Client: The target is the protein ApaG from Bdellovibrio bacteriovorus: MQKTSIPDFQITAKVVYVPSESRPDEGYHFFAYKITITNTGSTPAQLMSRHWVITDALGKKEEVRGPGVVGLQPKIQPGQTFEYDSACPLTTSTGSMVGRYFFVGESGESFSVEVPEFYLIAPLALH

The starting binder is this nanobody: QWQLVESGGGLVQAGGSLRLSCTASGFKNRLIYIGWYRQTAGNEREWVAFIFLLGTAFYADSVKGRFTISRDNAKNTVYLQMNSLKPEDTAVYYCATDEKGFGASIEDADYWGQGTPVTVSS

Computed backbone of the complex, before any changes:
């Protein structure tokens, strides 16, 4: 017997290298990224917090945790999309991000959704 | 060295409109967001609206549908178009930002302008 629908979310990331905000000759590479969060499930859920792990080309890791997305905790209805952008400066010309969003469902249940690793690659970093 | 300069405040009747401007200069790193905040006498500052580098914008519930934030990157300027103003919108309006890449939060801005007063009369 199937219980109620399990919350399902689709999350995508689009990365843009921003040359006007970067100083490659000083080892400063500015990436902007846009996250799209879509509720593909049948019940609403509220986004409560986020966790990011950033890895640079030297393998150095940095973690970011915080409430919501930039302090916002949207309640995302079935079929709705919430979109936001942010930035990730790196001291290497390449790196990656992997993350997780933490939600509370309509019945008060907690769950999380992984954002699969995505890459930050400056155009001049060929290879 | 760094500056955040607000302008456009003034006296306006309820139902009227104002357009605020915030020009940023002198920062070493580019600003991921610039936000508008307001403060009434005797109260803490409250967040009003902010806009990210790529143009995504967010608004406090109290101003949704009435205020629009926009950004002109060539002029390094952010605008707040305030329509359908109410007496409760009376406040000193500040623009603010930080230079953090990660962990940026609209509640933790490090750099603040001097403020531009807005008075909405009934």
């Amino acid at each position: 017997m199937q219980k109620t629908s399990i919350p399902d979310f689709q999350i995508t990331a689009k990365v843009v290298y921003v040359p006007s905000e970067s100083r490659p000759d000083e080892g400063y590479h500015f990436f902007a990224y846009k996250i799209t969060i879509t509720n593909t499930g049948s019940t609403p859920a509220q986004l409560m917090s986020r966790h990011w792990v950033i890895t640079d080309a030297l393998g150095k890791k940095e973690e970011v945790r915080g409430p919501g997305v930039v302090g916002l905790q949207p309640k995302i209805q079935p079929g709705q999309t919430f979109e936001y952008d942010s930035a990730c400066p790196l001291t290497t010309s390449t790196g990656s991000m992997v993350g997780r969003y933490f939600f509370v469902g309509e019945s008060g249940e907690s769950f999380s959704v992984e954002v699969p690793e995505f890459y930050l690659i400056a155009p001049l970093a060929l290879h | 060295q760094w500056q955040l300069v607000e302008s456009g405040g003034g006296l306006v009747q309820a139902g009227g409109s104002l357009r605020l401007s915030c020009t940023a200069s002198g920062f070493k790193n580019r600003l991921i967001y610039i936000g508008w905040y307001r403060q009434t006498a005797g109260n803490e500052r409250e967040w009003v609206a902010f806009i990210f580098l790529l143009g995504t914008a967010f608004y406090a519930d109290s101003v949704k549908g009435r205020f629009t934030i926009s950004r002109d990157n060539a002029k390094n300027t952010v605008y707040l178009q305030m329509n359908s103003l109410k007496p409760e919108d009376t406040a000193v309006y500040y623009c603010a930002t930080d230079e953090k890449g990660f962990g940026a939060s609209i509640e933790d801005a490090d750099y603040w302008g001097q403020g531009t007063p807005v008075t909405v009369s009934s």

How does it sit on the target?

Consultant: Every structure and outcome here is computed rather than measured, with changes in binding reflecting how a structure prediction model rates each variant's interface. Numbering is sequential along each chain, not by an antibody scheme.

The binder's CDR2 lies against the target strand carrying F82, Y84 and D85, hydrogen bonding to D85 and also covering the target's loop residues V70 and L72. CDR1 meets target E21 and F30, while in CDR3, binder F102 rests against target I54, V64 and C88.

Client: The first round makes two mutations, R to V at position 30 in CDR1 and F to L at position 52 in CDR2. The arginine forms a salt bridge with target E21, and the phenylalanine touches target V70 and D85. What happens?

Consultant: The pair gives a far better predicted binder, and both are kept. Binder V30 touches target E21 and F30 without the salt bridge, while binder L52 meets target V70, Y84 and D85. Compact hydrophobic side chains may fit more easily, but this round cannot divide the credit.

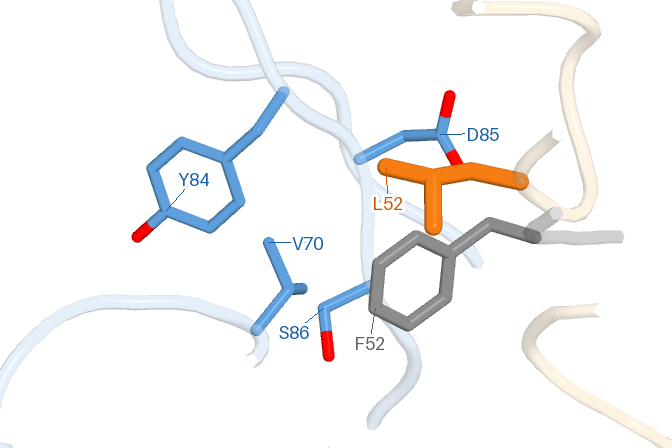
F to L at position 52, with the old side chain gray, the new one orange, and target V70, Y84, D85 and S86 blue. In every panel, a dashed line is a polar contact in that particular model; the description keeps to bonds found in a majority of the models.

Client: What about E to L at position 107 in CDR3, where the glutamate lies against target G71?

Consultant: It comes out ahead in the prediction and joins the best design so far. The leucine only grazes G71, so contacts do not explain the gain. Removing a charge beside an uncharged loop may help.

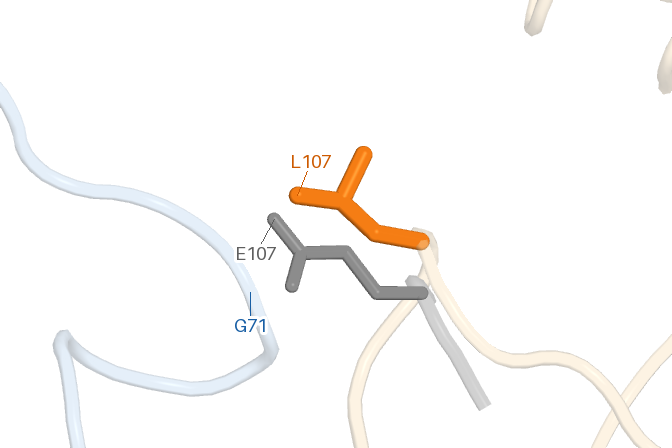
E to L at position 107, beside target G71.

Client: And A to W at position 104 in CDR3? The alanine just brushes target V70 and G71.

Consultant: That is a far poorer predicted binder, so alanine stays. The tryptophan presses on target V70, and contacts shift in CDR2, where binder G55 loses its backbone hydrogen bond to target D85. The bulky ring probably disturbs how the binder sits.

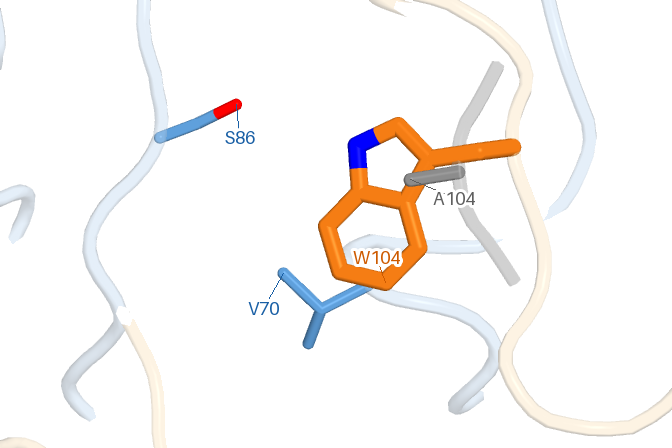
A to W at position 104, with target V70 and S86.

Client: Next door, the glycine is in faint contact with target R50. How does G to E at position 103 fare?

Consultant: It comes out slightly ahead in the prediction and is carried forward. The glutamate also makes little contact with R50, though a loose attraction between their opposite charges could account for the small gain.

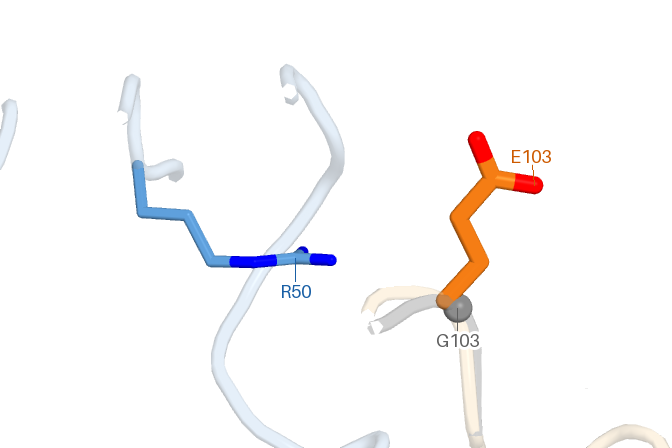
G to E at position 103, near target R50.

Client: What does L to S at position 52 do? The leucine sits against target V70, Y84 and D85.

Consultant: It makes a poorer predicted binder than the best design so far and is dropped. Serine hydrogen bonds to target D85 but gives up V70 and Y84, and binder L54 loses its backbone bond to D85. The new polar contact apparently cannot replace the hydrophobic packing.

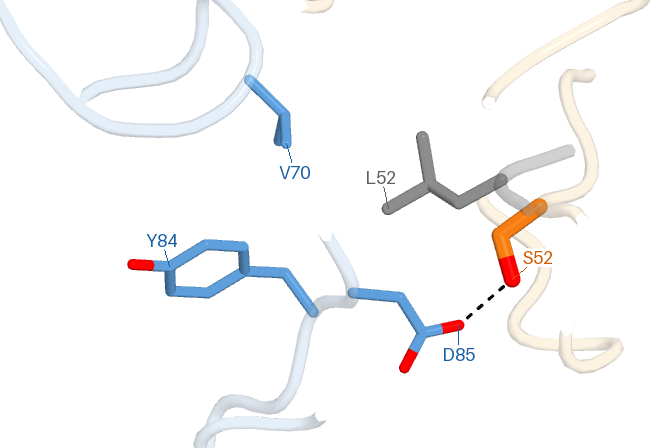
L to S at position 52, with target V70, Y84 and D85.

Client: How about F to V at position 50 in CDR2, whose ring covers target V70 and L72?

Consultant: Valine comes out behind in the prediction, so phenylalanine remains. The new side chain has no lasting contact with the target, and binder L52 loses touch with target V70. Valine seems too short to reach this loop.

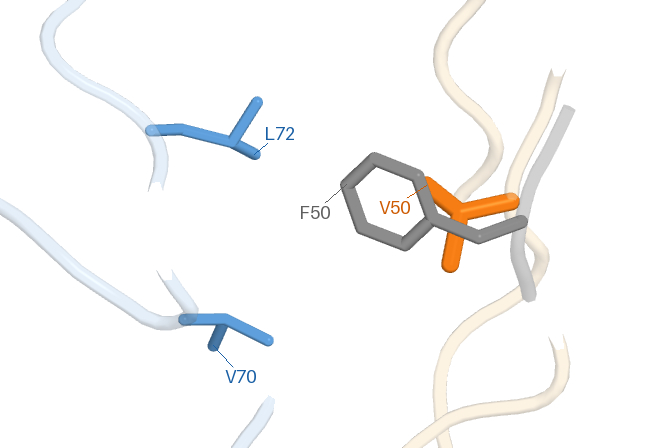
F to V at position 50, with target V70 and L72.

Client: Suppose the mutation is L to H at position 52, again replacing the leucine that meets target V70, Y84 and D85?

Consultant: The result is a poorer predicted binder, and leucine stays. Histidine keeps those neighbours and adds a hydrogen bond to the backbone of target D85, so the contacts alone do not explain it. Partly burying a polar ring may cost more than the bond returns.

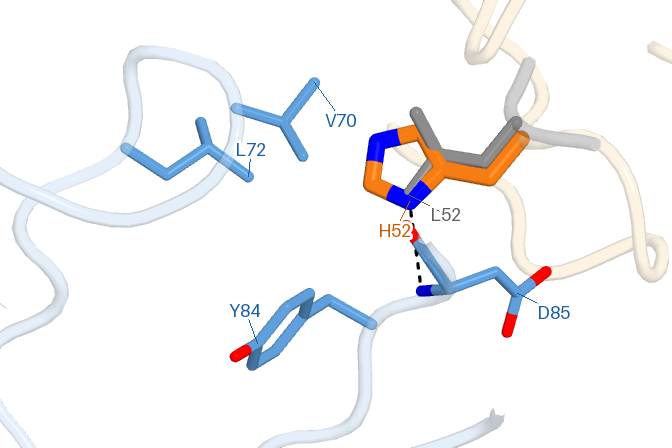
L to H at position 52, with target V70, L72, Y84 and D85.

Client: Also in CDR2, binder L54 touches target A32, Y33 and D85, and its backbone bonds to D85. What comes of L to H at position 54?

Consultant: It comes out far behind in the prediction and is set aside. Histidine keeps the backbone bond and adds another hydrogen bond to target D85, but the leucine's packing disappears. Bonds from binder G55 to target D85 and from binder T56 to target K34 go too. The leucine likely seats this whole stretch of CDR2.

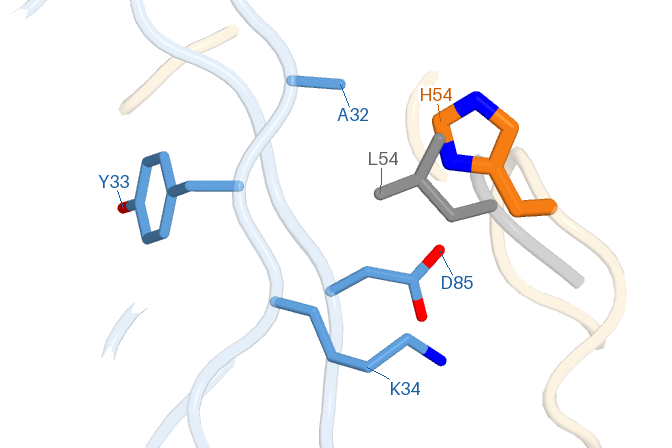
L to H at position 54, with target A32, Y33, K34 and D85.

Client: And I to N at position 106 in CDR3? The isoleucine shares a backbone-to-backbone hydrogen bond with target V70.

Consultant: This variant is a far poorer predicted binder, so it is not kept. That bond is gone, and asparagine only skims target R50, P67 and G71. Binder F102 also loses its backbone bond to target R50 and its contact with target V64. A hydrophobic side chain here may hold the CDR3 backbone in register.

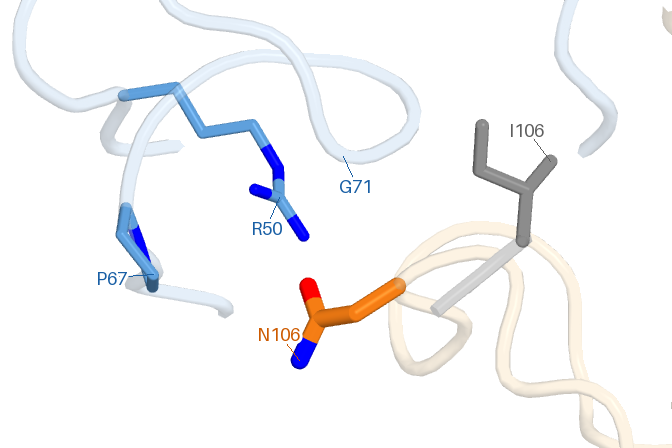
I to N at position 106, with the old binder laid onto the new pose, near target R50, P67 and G71.

Client: What about I to V at position 106, starting from that same backbone bond to target V70?

Consultant: The two come out about level in the prediction, and isoleucine stays. Valine preserves the bond and touches target L72, which fits the idea that a branched hydrophobic residue supports the backbone pairing.

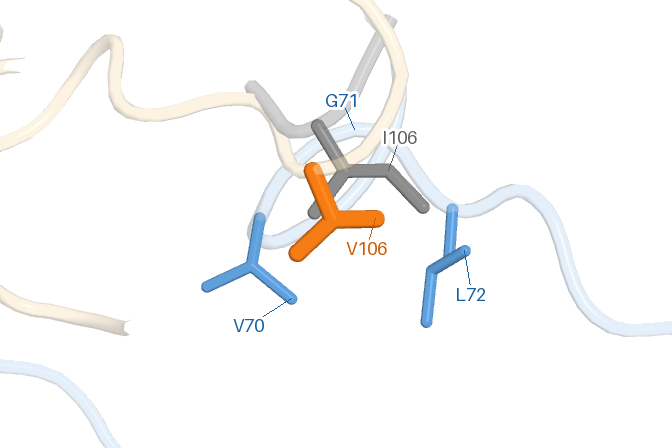
I to V at position 106, with target V70, G71 and L72.

Client: L to F at position 52 puts the starting residue back where leucine contacts target V70, Y84 and D85. How does it compare?

Consultant: Phenylalanine comes out behind in the prediction, so leucine is retained. The ring touches the same residues, which suggests the difference lies in shape. With serine and histidine also behind, the site appears to suit a medium-sized aliphatic side chain.

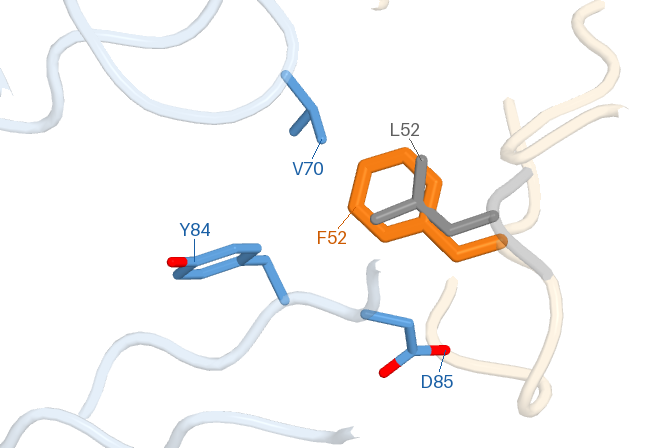
L to F at position 52, with target V70, Y84 and D85.

Client: In CDR1, the valine rests on target E21 and F30. What follows from V to K at position 30?

Consultant: It is about as good a predicted binder, and valine stays. Lysine keeps both contacts and adds a salt bridge to target E21. The charge pair brings no clear benefit, perhaps because water competes for it.

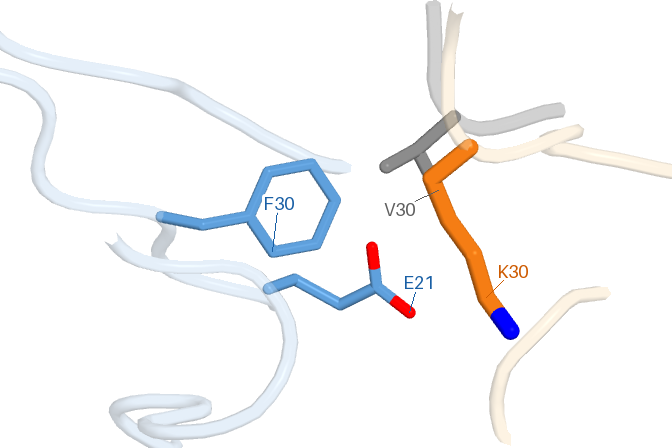
V to K at position 30, with target E21 and F30.

Client: And F to H at position 58 in CDR2, where the ring lies on target L72 and F82?

Consultant: That gives a better predicted binder, which becomes the best design so far. Histidine holds both contacts and hydrogen bonds to the backbone of target E83. It probably helps by keeping a flat ring while offering a polar group to a nearby strand.

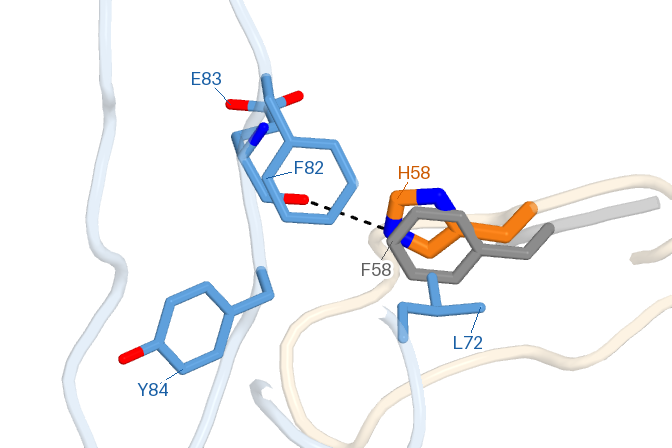
F to H at position 58, with target L72, F82, E83 and Y84.

Client: How does L to T at position 53 do? This CDR2 leucine touches target F30 and A32.

Consultant: In the prediction it comes out behind, so leucine remains. Threonine makes only glancing contact with target A32, D85 and S86. It is likely too short and polar to cover the patch around target F30.

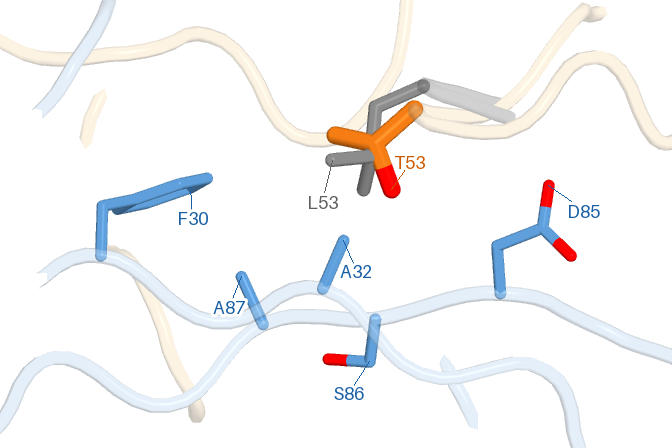
L to T at position 53, with target F30, A32, D85, S86 and A87.

Client: What about I to L at position 32 in CDR1, where the isoleucine meets target S86 and A87?

Consultant: Predicted binding is essentially unchanged, and isoleucine stays. Leucine keeps the contact with target A87 but not S86, so the site seems to tolerate either hydrophobic shape.

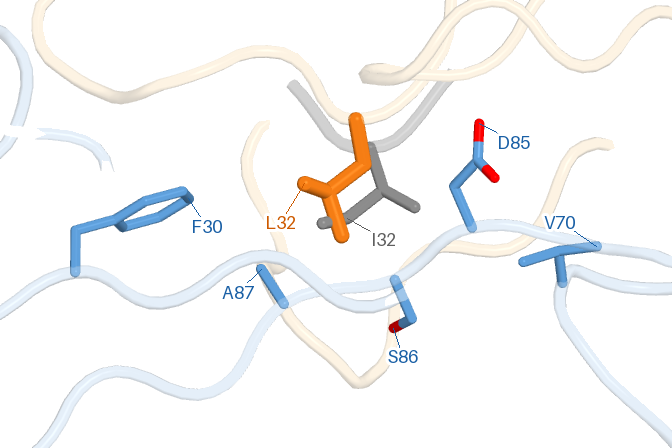
I to L at position 32, with target F30, V70, D85, S86 and A87.

Client: Which design ranks highest overall?

Consultant: It is this one: QWQLVESGGGLVQAGGSLRLSCTASGFKNVLIYIGWYRQTAGNEREWVAFILLLGTAHYADSVKGRFTISRDNAKNTVYLQMNSLKPEDTAVYYCATDEKGFEASILDADYWGQGTPVTVSS

It carries R to V at position 30, F to L at position 52, F to H at position 58, G to E at position 103 and E to L at position 107. It is a far better predicted binder than the start, with a confidently modelled interface.

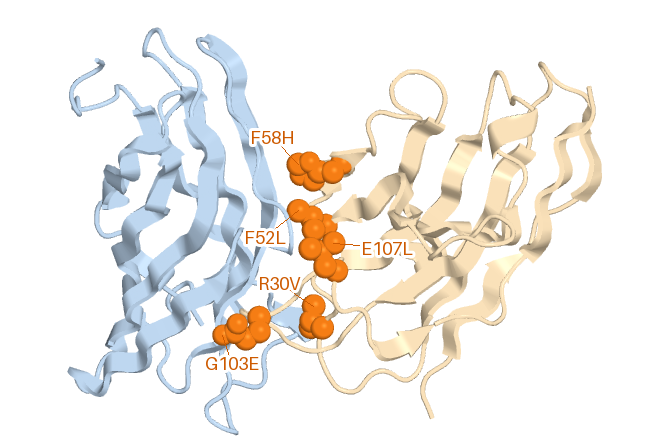
The whole final complex, with the target pale blue, the binder pale orange, and side chains that differ from the start as orange spheres.

Client: So what does this target want from a binder?

Consultant: The predictions favor hydrophobic packing around backbone hydrogen bonds. CDR2 carries much of the interface, with binder residues 54 to 56 bonding to target D85. Around them, the preferred binder residues are leucines at 52, 53 and 54, a phenylalanine at 50 that reaches target V70 and L72, and a histidine at 58 that both packs and bonds.

In CDR3, binder F102 occupies a hydrophobic patch, though no mutation tests it. The predictions favor isoleucine or valine at 106, a small residue at 104, leucine over glutamate at 107 and, slightly, glutamate at 103. CDR1 looks more tolerant, accepting valine or lysine at 30 and isoleucine or leucine at 32.

They disfavor great bulk at 104, a short side chain at 50, a ring at 52, and polar replacements at 52, 53, 54 or 106, even when these add a hydrogen bond.